The target is an HNH nuclease domain-containing protein from a Poribacteria bacterium.

Target sequence: MSSSYISPVTRQLVAERAKRRCEYCQTQELMLGMPLEIEHIDPEVAGGSSDEFNLCLACPSCNRYKGIRTNGVDEETDDTASLFHPRQQEWQAHFSWRQNGLYLVGLTPSGRATIVTLQMNNSFVVRSRRAWAAAGWHPPQD

Starting nanobody, numbered sequentially along the chain: QVQLVETGGGLVQPGGSLRLSCTASGFTVESSLMTWYRQAPGKQRELVAVIIPIGGGTNYTDSVRGRFTISRDNTKNMVYLQMNSLKPEDTAVYYCNVVLYRSWGQGTQVTVSS

All structures and all effects of sequence changes are inferred by computational prediction, not measured.

## Variant 1: N59Y

Modelled with the target, the N59Y variant appears a far weaker binder than the starting design. The binder's N59, in CDR2, lies against target V9 and Q12 and hydrogen-bonds to Q12. With tyrosine, no reliable binding arrangement emerges, perhaps because the ring cannot fit where the small amide sits.

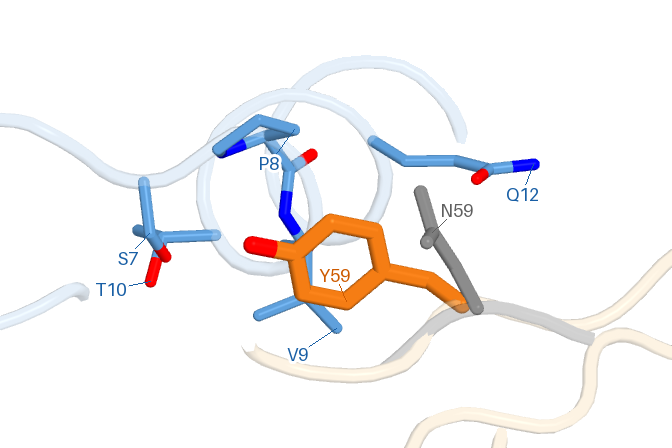
N59Y overlaid on the earlier pose near target V9 and Q12, with the old side chain gray, the new one orange and target residues blue. The close-ups each come from a single predicted structure, whose polar contacts are dashed; only those that persist from model to model count as bonds in the text.

## Variant 2: L33Y+T35I+I52T

Under L33Y+T35I+I52T, predicted affinity falls sharply. In CDR1, L33 rests on target L13, E16 and R17, while T35 grazes L13; in CDR2, I52 meets target Q12 and E16. The variant cannot be placed with confidence. Enlarging both CDR1 side chains may crowd the target helix, but no single substitution can be blamed.

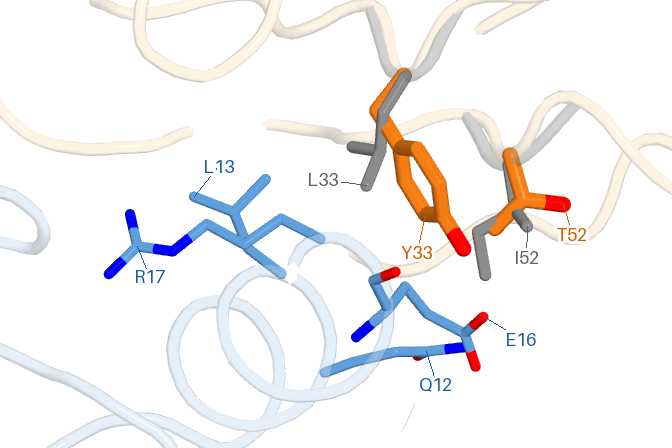
L33Y and I52T overlaid on the earlier pose beside target Q12, L13, E16 and R17.

## Variant 3: Y101L

Swapping in Y101L is expected to leave a much weaker binder. Y101, in CDR3, has no persistent contact with the target, yet the leucine variant finds no dependable pose. The contacts do not explain this; the tyrosine may support the shape of its loop.

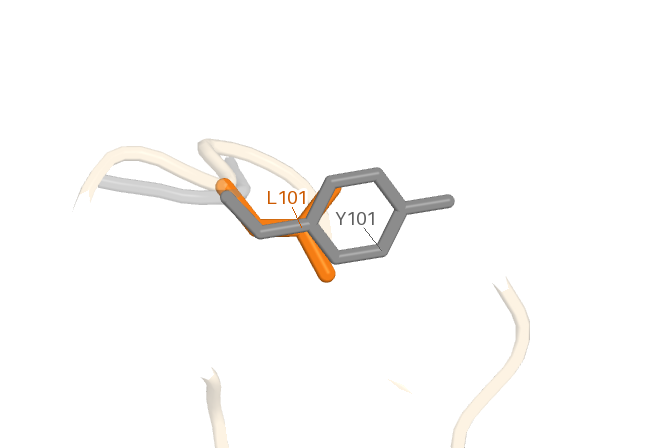
Y101L, with no target residue near enough to draw.

## Variant 4: I52S+G57T+L100R

Following I52S+G57T+L100R, predicted binding is greatly enhanced, and this variant becomes the running best. Where I52 only pressed against target Q12 and E16, serine hydrogen-bonds to both. Binder position 57, also in CDR2 and previously unengaged, gains a backbone hydrogen bond to Q12. In CDR3, R100 gives up the contacts that leucine made with target R17 and F53.

A small hydroxyl group plausibly suits a glutamine and a glutamate better than a hydrocarbon does, although the three substitutions cannot be credited separately.

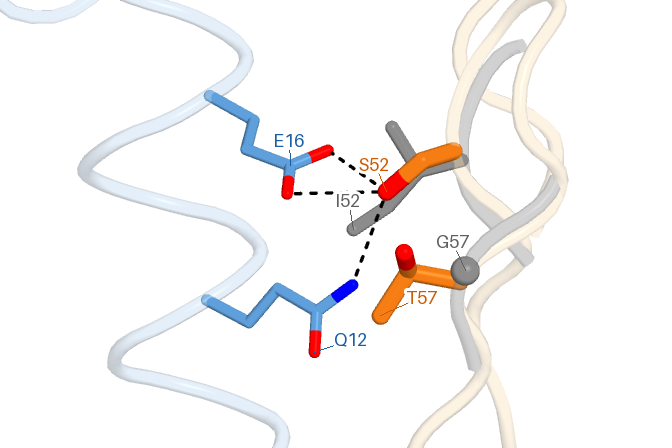
I52S and G57T beside target Q12 and E16.

## Variant 5: T58S

With T58S in place, modelled binding is about the same as for the running best, which is retained. Either side chain at this CDR2 position only brushes target Q12, so the threonine methyl group seems to contribute little.

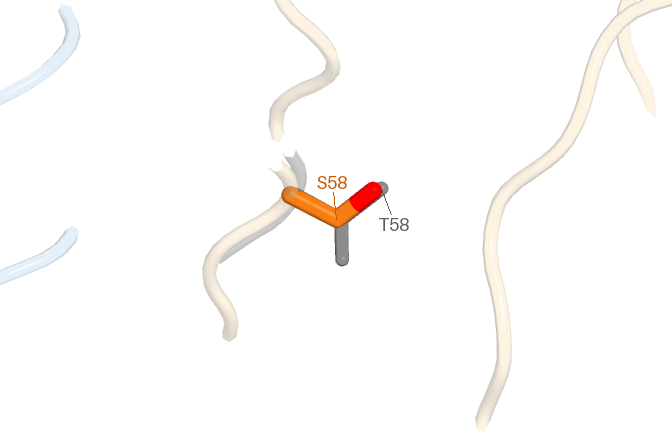
T58S, with no target residue in drawing range.

## Variant 6: E30R

In the modelled complex, the E30R variant seems no different as a binder and is not adopted. Neither residue at this CDR1 position steadily engages the target, which probably explains why reversing the charge is tolerated. Elsewhere, the binder's R100 approaches the similarly charged target R87, without evident net cost.

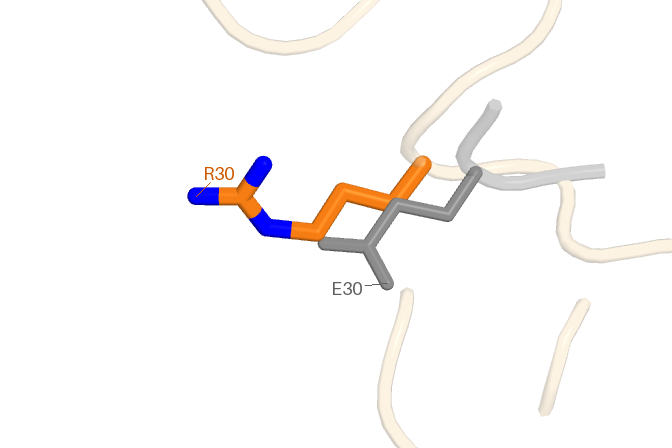
E30R, with no target residue nearby to show.

## Variant 7: T57L

Under T57L, computed affinity drops steeply. Leucine preserves the backbone hydrogen bond to target Q12 and even adds packing against it, so the contacts do not account for the loss. Threonine, being polar and β-branched, may better suit this part of CDR2. The running best keeps T57.

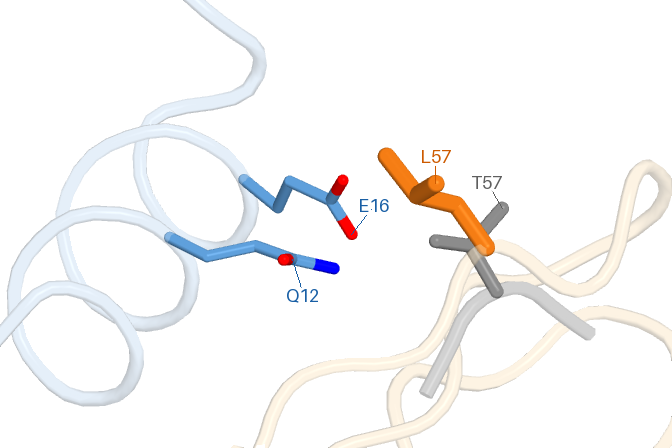
T57L next to target Q12 and E16.

## Variant 8: P53D+T58F+R102H

Introducing P53D+T58F+R102H is predicted to give a weaker binder. In CDR2, P53 only skims target E16, whereas aspartate hydrogen-bonds to Q12 but brings its negative charge close to that of E16. F58 loses the faint contact with Q12. In CDR3, R102 hydrogen-bonds to the backbone of target R87; histidine instead bonds to the R17 backbone and lies against R17 and K19.

The binder shifts, bringing its L33 onto target Q12 and its V99 onto E16. In exchange, framework Y37 loses its hydrogen bond to target E52, framework L47 leaves target V9, and S52 no longer bonds to E16. Charge repulsion may contribute, but its effect is not isolated.

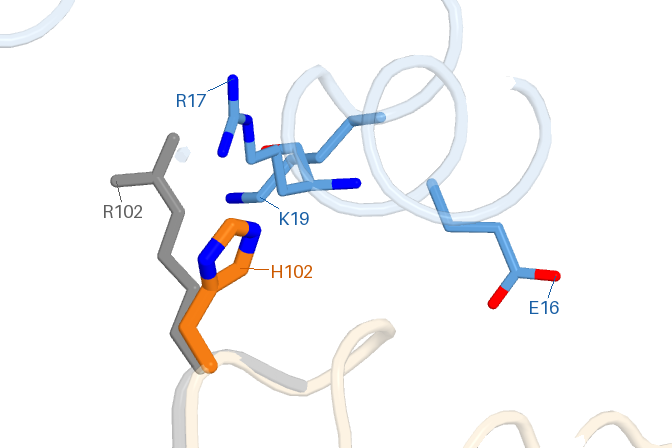
R102H near target E16, R17 and K19, with the old binder overlaid on the new pose.

## Variant 9: N59Y

Following N59Y, now made in the running best, predicted binding is reduced. Here N59 contacts target P8 and V9 and hydrogen-bonds to Q12. Tyrosine instead lies along Q12 and E16 and bonds to E16, and the pose moves. The binder's R100 gains a salt bridge to target E90, but V50 leaves target V9, and both S52 and T57 lose their bonds to Q12. As in the starting design, the ring seems too large for the arrangement that asparagine supports.

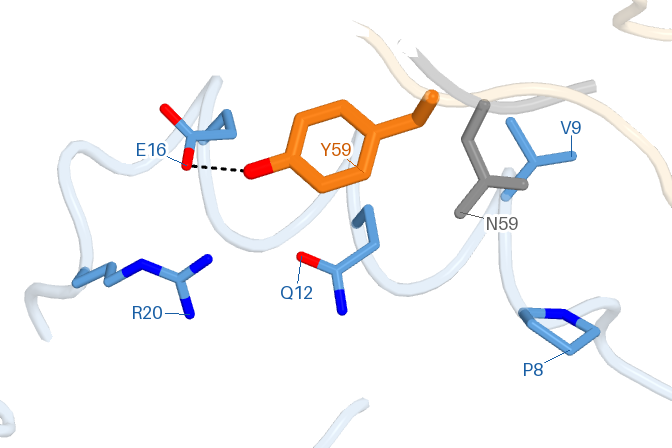
N59Y among target P8, V9, Q12, E16 and R20.

## Variant 10: T35S

With T35S in place, expected binding matches that of the running best, and T35 is kept. Threonine and serine alike make only marginal contact with target L13, consistent with a minor role for this methyl group.

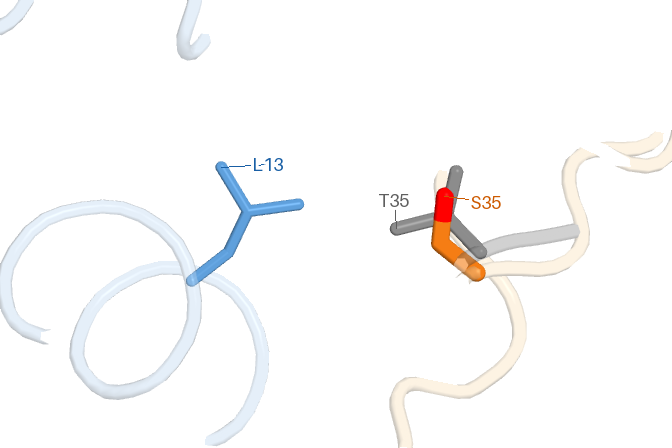
T35S beside target L13.

## Variant 11: S52Y

The S52Y variant, modelled with the target, appears a much weaker binder. It replaces the serine that bonds to target Q12 and E16, and no credible pose results. Tyrosine also carries a hydroxyl group, but presumably holds it too far out, on a ring too bulky for the site.

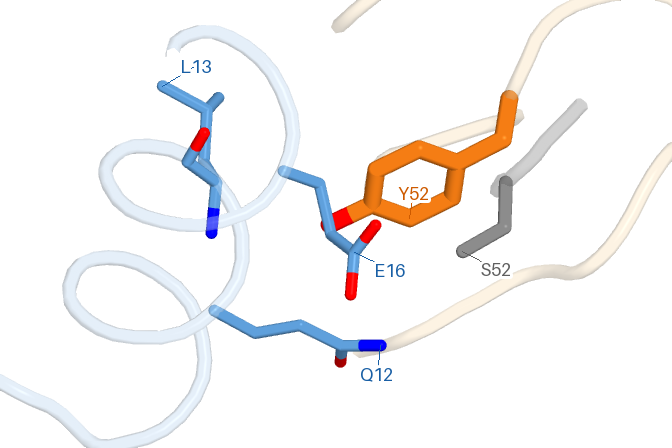
S52Y with target Q12, L13 and E16.

## Variant 12: L33P

Under L33P, predicted affinity rises, and the substitution is carried forward. Leucine spans target L13, E16 and R17, whereas proline touches only E16. The binder's R100, however, now settles against R17 and hydrogen-bonds to its backbone. The compact proline may make room for CDR3 or stiffen CDR1, either of which could outweigh its own lost contacts.

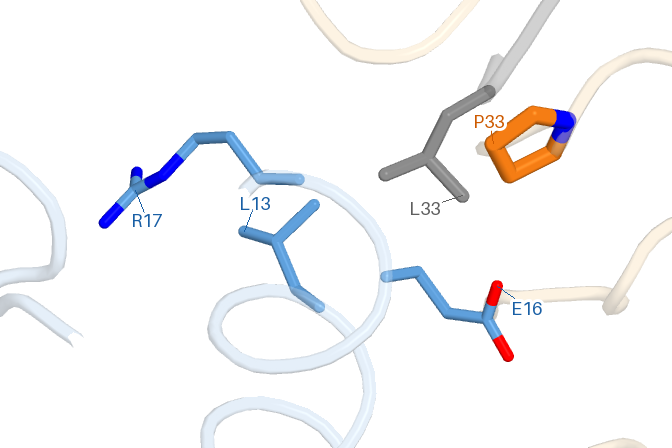
L33P facing target L13, E16 and R17.

## Variant 13: V50I

Swapping in V50I is expected to yield a stronger binder, which becomes the running best. Valine at this CDR2 position contacts target V9 and Q12; isoleucine keeps both and also reaches L13 and E16. The extra carbon probably fills space against the helix, where V9 and L13 offer a hydrophobic surface.

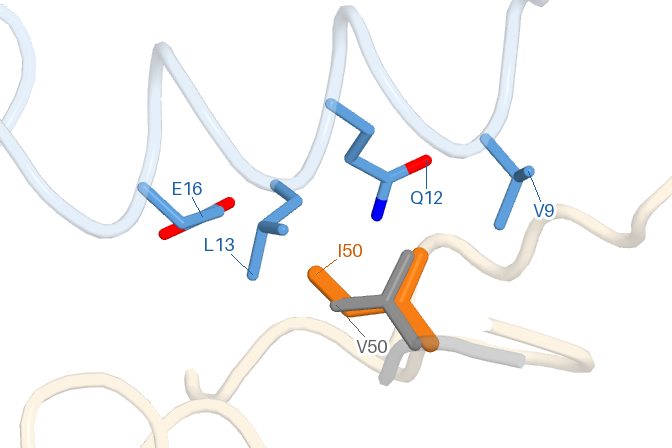
V50I against target V9, Q12, L13 and E16.

## Variant 14: I50T

Following I50T, computed binding is severely reduced, so I50 stays. Threonine retreats to target V9 and Q12. The binder's S52 also loses both hydrogen bonds, and framework D62 loses one to target Y5. Valine is similar in size and supported the S52 bonds, which suggests that polarity, beyond shorter reach, is the problem.

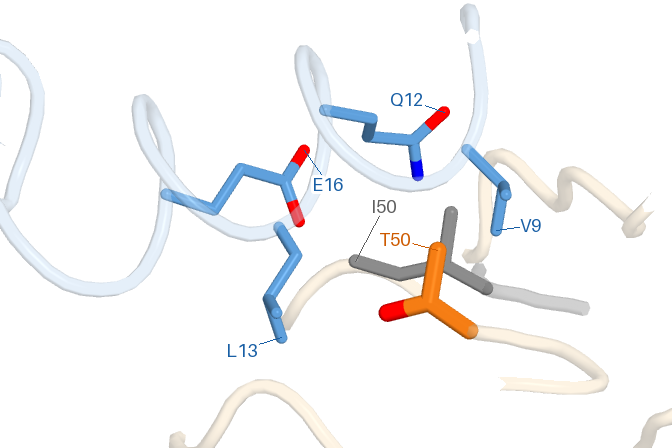
I50T alongside target V9, Q12, L13 and E16.

## Variant 15: S52E

With S52E in place, predicted binding is far weaker than for the running best, and the pose becomes uncertain. Serine donates a hydrogen bond to target E16 and also engages Q12. A charged glutamate is longer, cannot act as a donor and would probably repel E16.

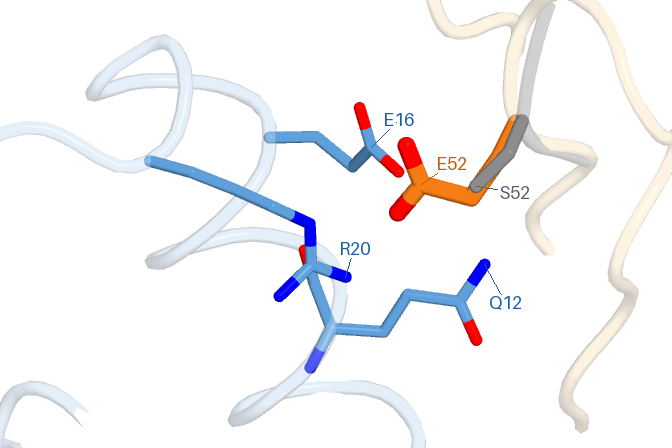
S52E overlaid on the earlier pose near target Q12, E16 and R20.

## Variant 16: G55D

Modelled in complex, the G55D variant seems neither stronger nor weaker as a binder and is not retained. Neither residue at this CDR2 position makes lasting contact with the target, so the added charge probably faces solvent.

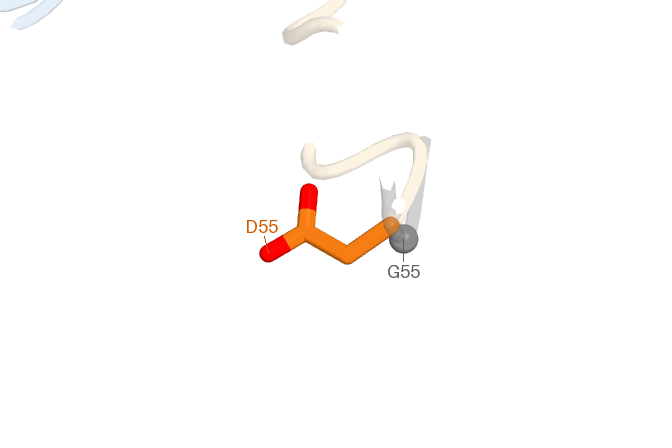
G55D, with no target residue close enough to appear.

## What the target favors

The best design overall carries L33P+V50I+I52S+G57T+L100R. It has a confidently modelled interface and is predicted to bind far more strongly than the starting nanobody.

Final sequence: QVQLVETGGGLVQPGGSLRLSCTASGFTVESSPMTWYRQAPGKQRELVAIISPIGGTTNYTDSVRGRFTISRDNTKNMVYLQMNSLKPEDTAVYYCNVVRYRSWGQGTQVTVSS

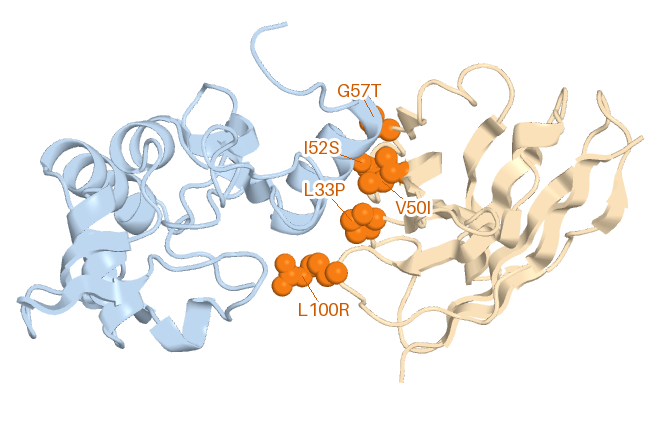
The final complex, with the target pale blue, the binder pale orange and side chains that differ from the start as orange spheres.

The predictions favor a binder that covers one face of the target helix from P8 to R17. Target V9 and L13 call for aliphatic side chains, supplied by the binder's L47, I50 and V99, with isoleucine preferred to valine at position 50. Target Q12 and E16 suit small, neutral hydrogen-bonding partners: binder S52 engages both, while N59 and the backbone of T57 converge on Q12. A compact P33 is favored over leucine, accompanied by R100 reaching target R17. Framework Y37 and D62 add hydrogen bonds to the target's loop residues E52 and Y5, respectively.

The predictions disfavor tyrosine at binder positions 52 and 59, a polar residue at 50, leucine at 57 or 101, and acidic side chains beside target E16. The individual substitutions tried at 30, 35, 55 and 58 make little predicted difference.